Student: How does a binder grip a surface where greasy side chains lie among charges of both signs? That is the problem at this site on a BRCT domain-containing protein from Treponema sp.

Target sequence: MIAVIIAESEDYIKELSQKLDDEGLKIIRYTWLLKALDNLEEINPQRIYVNALDYPRHWKTLVQYTRGNFIEKKPEFFLYQIDNFDEEEREKAKCLDVKLIADVKSLRKIEQSLVMINPHTKKLILGTVSLLKNKSIVFNCEQNESVLCLKPSDLIQKAVLKKNKAISEPVLKISSISQKTLHLEML

Starting minibinder, 91 residues: GRTYRLNLSEDGLYEAIVILYLRLKIRERRGEESALTLEEFKQKIKDELGLGDDVEFDPESEEFIRAFKRMWKNDPDFPDRVAAILEEALQ

This is the structural model for those sequences.
């Protein structure tokens, strides 16, 4: 299965490519829209991704050309970098059965996420998991306030861990604290 | 007076909505009690996003993400109000 990416800009190419590779698609990229058009019939892709910021008017032509009488199996069409689209452009994309990607970060595979409540302040602790191995978690808090009143050996009893598609609600023990970094142990 | 605000990230708050939504879905399937029901959570978040009752709750939809980005950008109190909903849901 083949995905074609049409983009002049390098923005988000790595993220998009990683997601498509994880889904088992082979990736062919064109930086020139007309060069892509010349090869689409031969490639016969399953999906076409276009950076709409690079091609704000020409993506419509590409979609109409692709859906005319050129390709018997019609590929799915996706646009990204659409933050500047008004309602008219969004409605046009809908009418053309073109899928809009609102946040390119949603194309990345997030393997681990953790949300917790500080047991002393009762406030939400947000941040990123930098290491998850066995029962140990290293967590970088977004905010200095997140670690208020926390001490080693404290228990965090209100936590949700997302590991790929799996949700768990571990009890976490704080092993150590360094500035905004929590070293946690799942009990 | 001024209020002290959490310095939350846009991405962090969005991911927290997704995680709590998934937790509540699992708890509902298991018949487990929660401080907020799944439907209460959905409605509270839709209200904060200005999404109409006819809009399905789908955090991955373009409509949801666009509404989230709009509120994040335009309402300085939005992050704290959403955080309070998430704190309630996690009880």

Tutor: It has to cover nonpolar groups without leaving buried polar ones short of partners. All the structures and binding effects here come from prediction, not from laboratory measurement. Each step makes substitutions in the template, meaning the best design so far.

Student: Is L6Y predicted to be harmful or helpful to the complex?

Tutor: Helpful. In the binder's N-terminal loop, Leu6 rests against target Gln143. Tyrosine instead lies against target Lys123 and Leu124 and hydrogen-bonds to the Leu124 backbone, while binder Glu87 loses its own bond to that backbone. A long ring with a polar tip plausibly suits this mixed patch. L6Y enters the template.

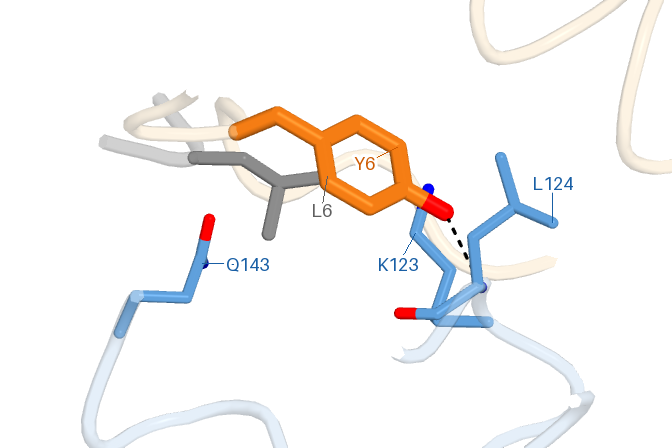
L6Y near target Lys123, Leu124 and Gln143, with the old side chain gray, the new one orange and target residues blue. In every panel, a dashed line is a polar contact in that particular model; the text counts only contacts that most of the models share.

Student: Tell me plainly whether L22R helps or harms predicted binding.

Tutor: Neither, really. Leu22, in the binder's first helix, touches target Ile167. Arginine keeps that contact and adds a hydrogen bond to the backbone of target Lys165, but brings positive charge near target Lys162. Gain and repulsion may cancel, and the template stays as it is.

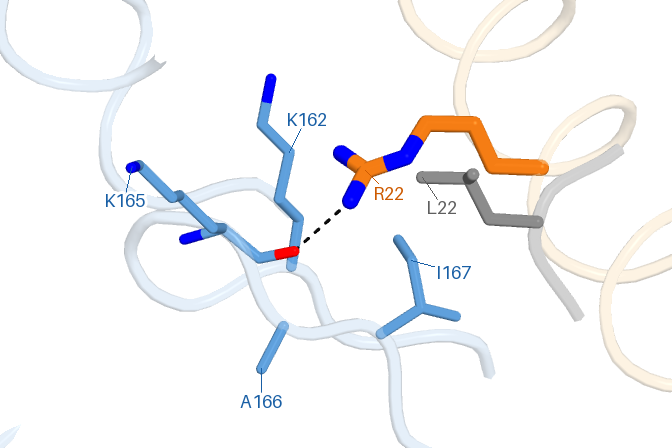
L22R beside target Lys162, Lys165 and Ile167.

Student: True or false: compared with the template, I26R changes predicted binding very little.

Tutor: True. One turn along the same helix, binder Ile26 also meets target Ile167. Arginine preserves the contact and forms a salt bridge with target Glu169. Binder Arg23 and Arg27 already pair with that glutamate, so another partner may add little. Isoleucine stays.

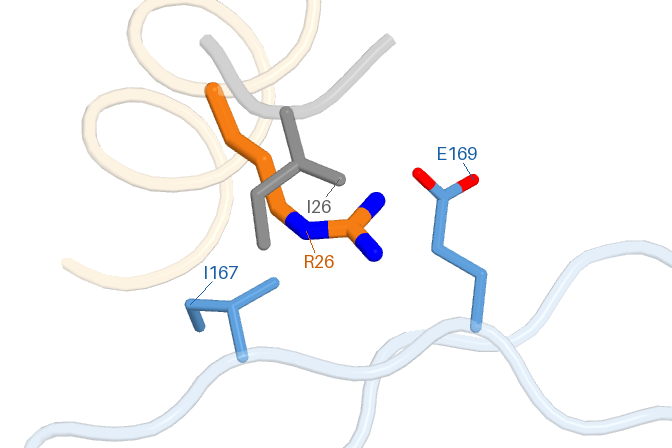
I26R with target Ile167 and Glu169.

Student: Any predicted binding penalty from L90V?

Tutor: None, and no bonus either. Leu90, at the end of the binder's fourth helix, touches target Met116, Ile117 and Lys158. The shorter valine gives up Met116 but holds the others, which apparently suffices. The template keeps leucine.

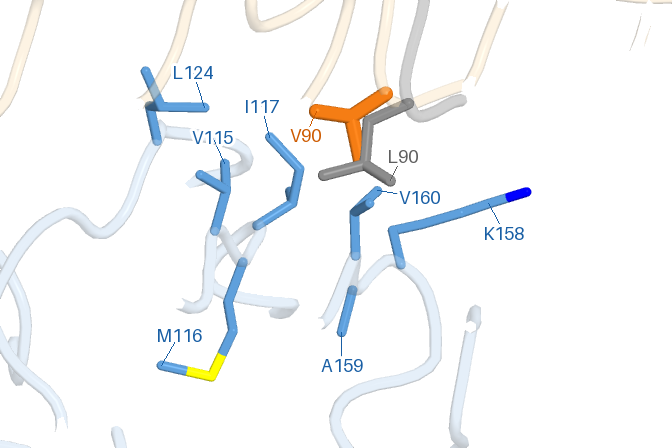
L90V among target Met116, Ile117 and Lys158.

Student: In the model, is F68M harmful or helpful?

Tutor: Neither; it is roughly neutral and is not adopted. Neither phenylalanine nor the more flexible methionine makes lasting target contact from this spot in the binder's third helix. Elsewhere, binder Asp11 pairs with target Lys105 and binder Leu20 slips off target Val115, with no evident net effect.

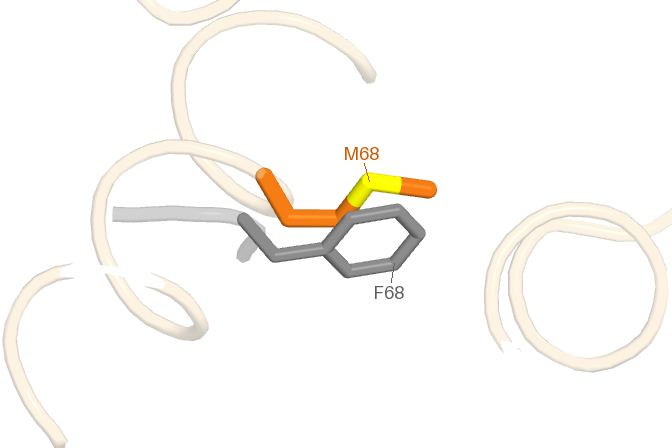
F68M, with no target residue close enough to draw.

Student: Plainly, is E62R expected to help or harm binding?

Tutor: It harms. Glu62, in the binder's third helix, forms a salt bridge with target Arg90 and lies against target Leu100 and Ala102. Arginine holds none of these, and the nearby bridge from binder Arg66 to target Glu87 also goes. Losing the acid opposite Arg90 probably unsettles this patch, so Glu62 stays.

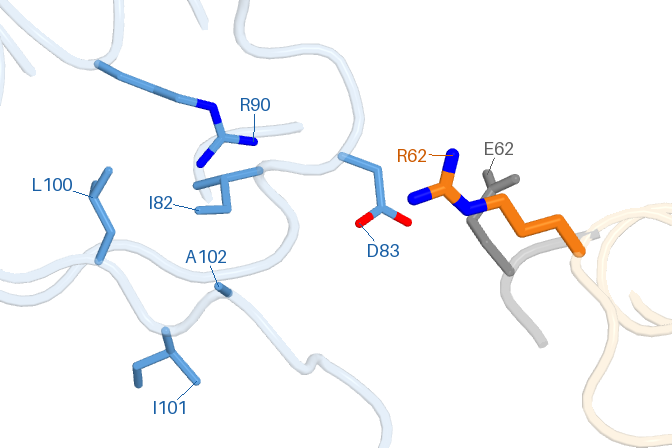
E62R near target Arg90, Leu100 and Ala102.

Student: True or false: E62G/E87P leaves predicted binding much like the template's.

Tutor: False; it deteriorates sharply. Gly62 only grazes the target, and the bridges to target Arg90 and Glu87 vanish again. The binder's own Glu87, in its fourth helix, touches target Leu124 and pairs with target Lys123; proline retains only Leu124 and, lacking a backbone NH, may strain the helix. The blame cannot be divided, and neither substitution is kept.

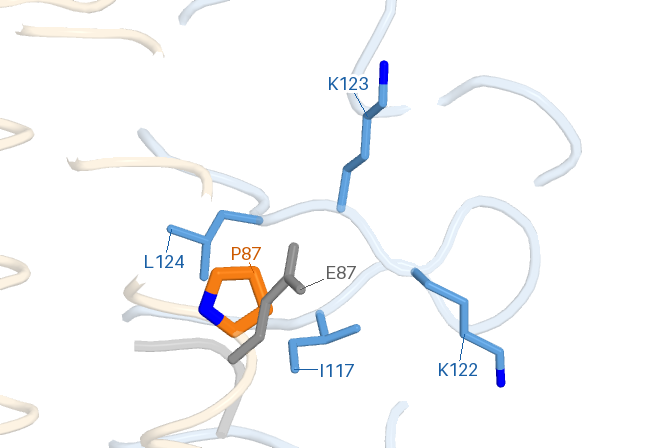
E87P beside target Lys123 and Leu124.

Student: Does L90Y carry a predicted binding penalty?

Tutor: Yes, a penalty. Tyrosine trades the leucine's contact with target Met116 for target Ala159 and Val160, and hydrogen-bonds to the Val160 backbone. However, binder Arg27 loses its bridge to target Glu169, and binder Asn7 its backbone bond to target Gln143. Since valine is tolerated here, the ring's bulk may be shifting the binder. Leu90 remains.

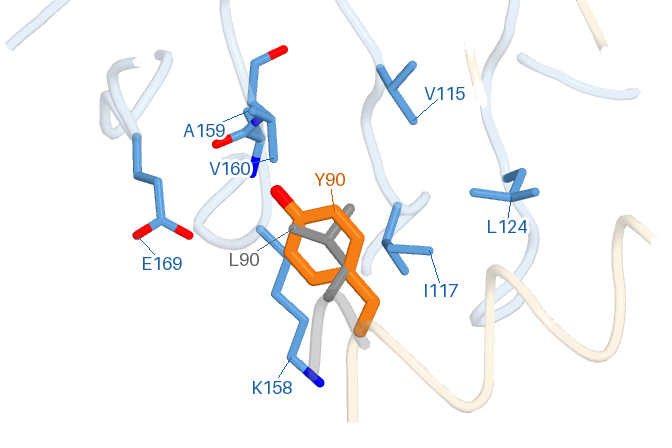
L90Y with target Ile117, Lys158, Ala159 and Val160.

Student: Is L20F/L86R harmful or helpful to the modelled complex?

Tutor: Very harmful, and the pair is dropped. In the template, first-helix Leu20 touches target Val115 and fourth-helix Leu86 touches target Leu124. The variant has no reliably predicted placement, so its contacts are unknown. Crowding by the ring or a charge against a nonpolar surface could each be responsible.

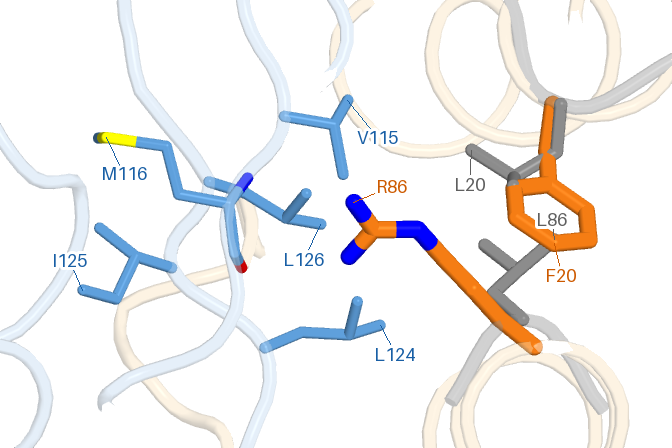
L20F/L86R laid onto the template's pose, near target Val115, Leu124 and Leu126.

Student: Tell me plainly what I19Y does to predicted binding.

Tutor: It harms it badly. Ile19, in the binder's first helix, nestles among target Ser113, Val115, Val160 and Lys162. Tyrosine loses both valines, and binder Glu15 loses its hydrogen bond to Ser113 and its bridge to Lys162. The ring seems too large to settle where the branched side chain fits. Ile19 stays.

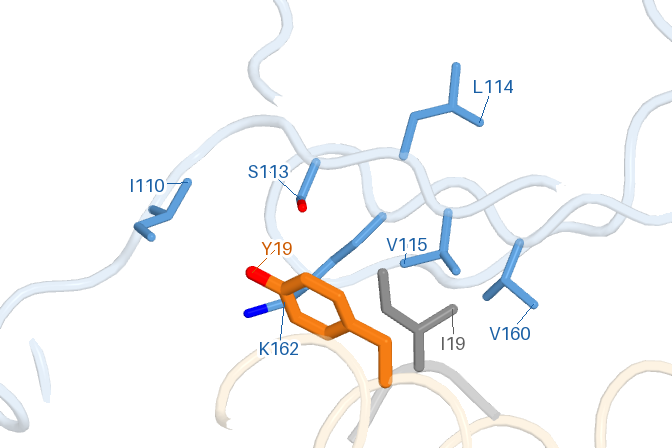
I19Y among target Ser113, Val115, Val160 and Lys162.

Student: True or false: A16V makes little difference to computed binding.

Tutor: False; binding deteriorates. Ala16, on the same helix, touches target Leu126. Valine reaches target Val115 as well, but binder Ile19 and Leu20 both lose hold of that residue. The extra bulk may prop the helix away from the surface, so alanine is retained.

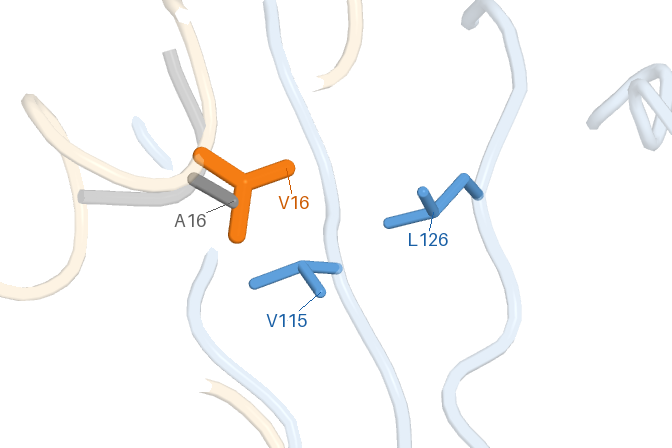
A16V next to target Val115 and Leu126.

Student: Any predicted penalty from L22R/R23A?

Tutor: None; it's a bonus, and both join the template. Arg22 again bonds to the backbone of target Lys165 and touches target Ile167. Next door, Ala23 gives up the old arginine's bridge to target Glu169 but still meets target Val160. Binder Tyr6 loses its contacts, while binder Glu87 regains its bond to the target's Leu124 backbone.

L22R alone is neutral on the same template, so R23A makes the difference, at least alongside Arg22. Perhaps it relieves crowding of positive charge or lets the helix sit closer.

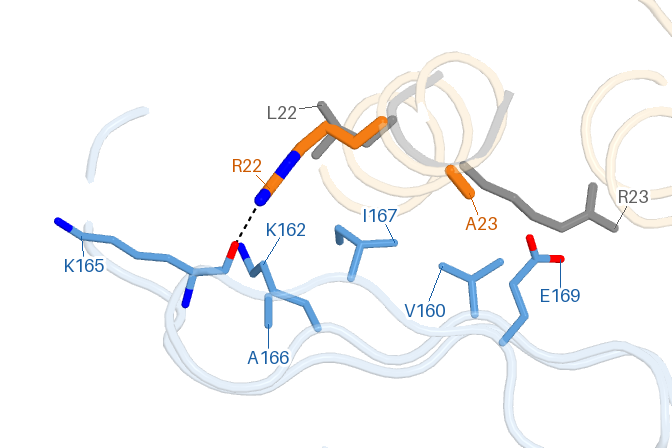
L22R/R23A near target Val160, Lys162, Lys165, Ile167 and Glu169.

Student: Is R29K/W72H expected to be harmful or helpful?

Tutor: Helpful, and both are carried forward. Position 29 in the binder's first helix stays positive, and position 72 in its third gets a smaller, more polar ring. Neither holds the target before or after. Binder Lys69 leaves target Asp103 and binder Glu10 approaches that like charge, so the contacts do not explain the gain, and neither substitution can be singled out.

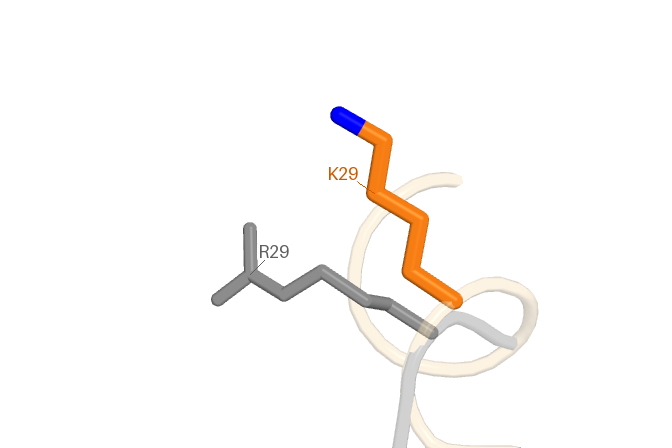
R29K, with no target residue within drawing range.

Student: Plainly, does Y21L/G52P help or harm in the prediction?

Tutor: Neither, really. Binder position 21 in the first helix loses its ring, and position 52 gets a proline that should stiffen its loop. Both stay clear of the target. New contacts from binder Ala83 to target Leu124 and binder Leu90 to target Val160 bring no clear benefit, so the template is unchanged.

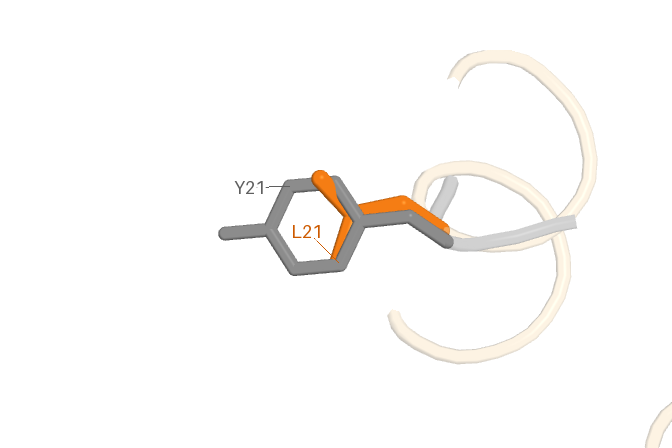
Y21L, with no target residue near enough to show.

Student: True or false: against the template, E15Q/R22Y changes predicted binding very little.

Tutor: False; it deteriorates greatly, and both are discarded. Glu15, in the binder's first helix, touches target Ile110, hydrogen-bonds to target Ser113 and pairs with target Lys162. Uncharged glutamine keeps only Ile110. Tyr22 still touches target Ile167 but lacks arginine's bond to the target's Lys165 backbone. Leucine manages without that bond, so I suspect the lost acid, though the tyrosine's bulk could also matter.

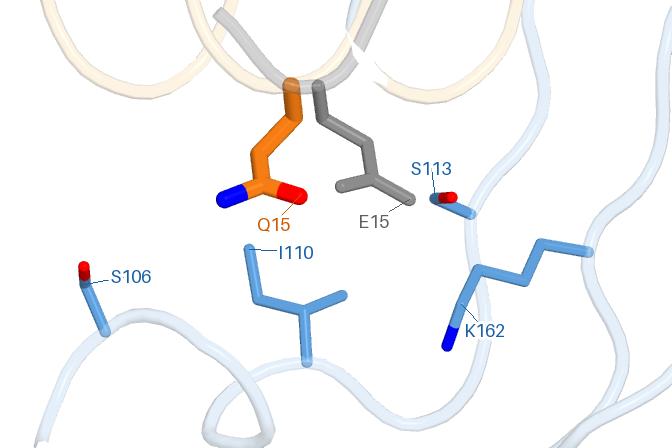
E15Q with target Ile110, Ser113 and Lys162.

Student: Any binding penalty expected from K42M?

Tutor: None, and no bonus either. This removes a charge from the binder's second helix, where neither side chain engages the target. Binder Glu10 moves away from target Asp103, apparently to little effect. Lys42 stays.

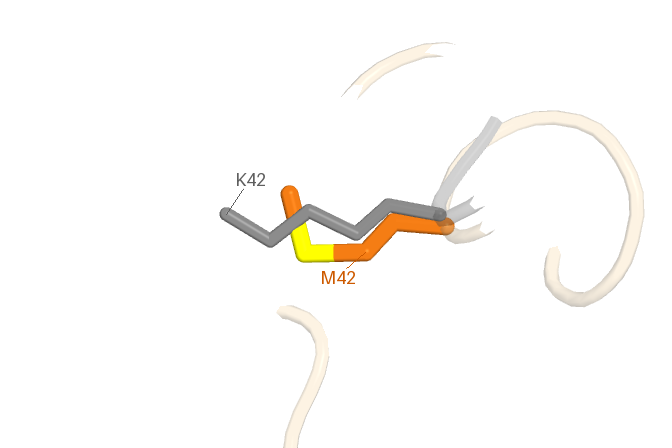
K42M, with no target residue close enough to appear.

Student: Is L20N harmful or helpful to the predicted complex?

Tutor: Strongly harmful. Binder Leu20 now covers target Val115 and Val160, whereas asparagine merely brushes Val115. A short polar amide is probably a poor cover for valines, whose side chains offer it no hydrogen bonds. Leucine stays.

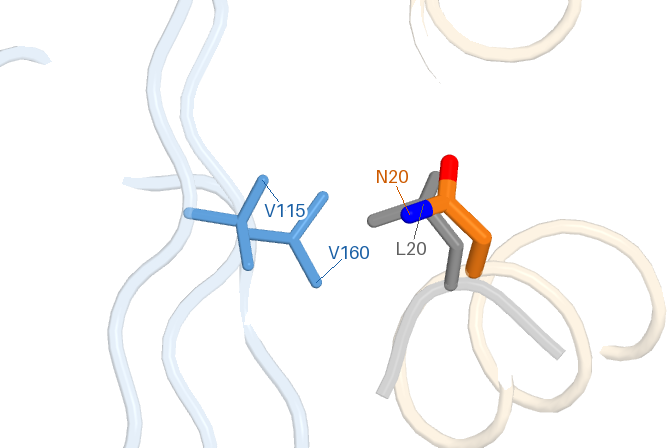
L20N facing target Val115 and Val160.

Student: Tell me plainly whether F68M on the present template helps or harms predicted binding.

Tutor: It helps, and is adopted. Position 68 still makes no lasting target contact, but binder Tyr4, Leu8 and Ala16 gain contacts with target Gln143, Glu142 and Leu126, respectively, while binder Glu87 leaves target Lys123. The effect is presumably indirect. Since F68M is neutral earlier, its value seems to depend on the intervening substitutions, possibly W72H one turn away.

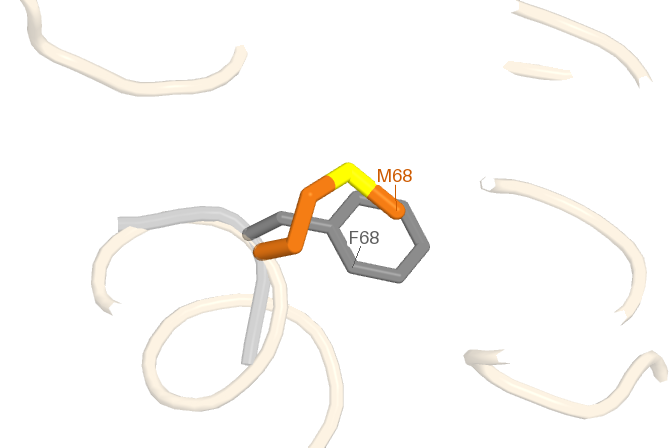
F68M on the later template, with no target residue near enough to draw.

Student: Which design comes out best overall?

Tutor: The one carrying L6Y/L22R/R23A/R29K/F68M/W72H. It is predicted to bind far better than the start, with a confidently modelled interface in which Tyr6 again bonds to the target's Leu124 backbone.

Final sequence: GRTYRYNLSEDGLYEAIVILYRALKIREKRGEESALTLEEFKQKIKDELGLGDDVEFDPESEEFIRAMKRMHKNDPDFPDRVAAILEEALQ

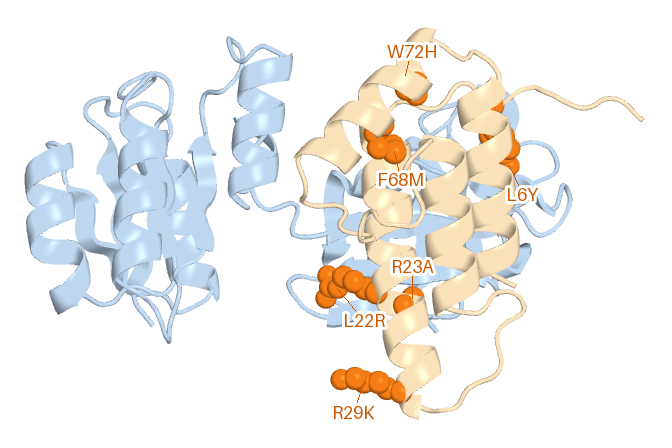
The whole final complex, with the target pale blue, the binder pale orange and side chains that differ from the start as orange spheres.

Student: So what does this target want from a binder?

Tutor: The predictions favor a close-fitting first helix over target Val115, Leu126 and Val160: small Ala16, aliphatic Ile19 and Leu20, and Ala23 when Arg22 is beside it. Around that core, they favor binder Glu15 facing target Ser113 and Lys162, and binder Glu62 facing target Arg90, although Glu15 is only varied in a pair.

They also favor tyrosine at binder position 6, in a loop whose backbone bonds to target Glu142 and Gln143. In the fourth helix, binder Leu86 and Glu87 sit against target Leu124, and position 90 suits a modest aliphatic side chain beside target Ile117.

They argue against extra bulk at binder positions 16, 19 and 90, a short polar residue at 20, and charge reversal at 62. An added salt bridge or hydrogen bond is no guarantee of better predicted binding when the surrounding fit does not support it.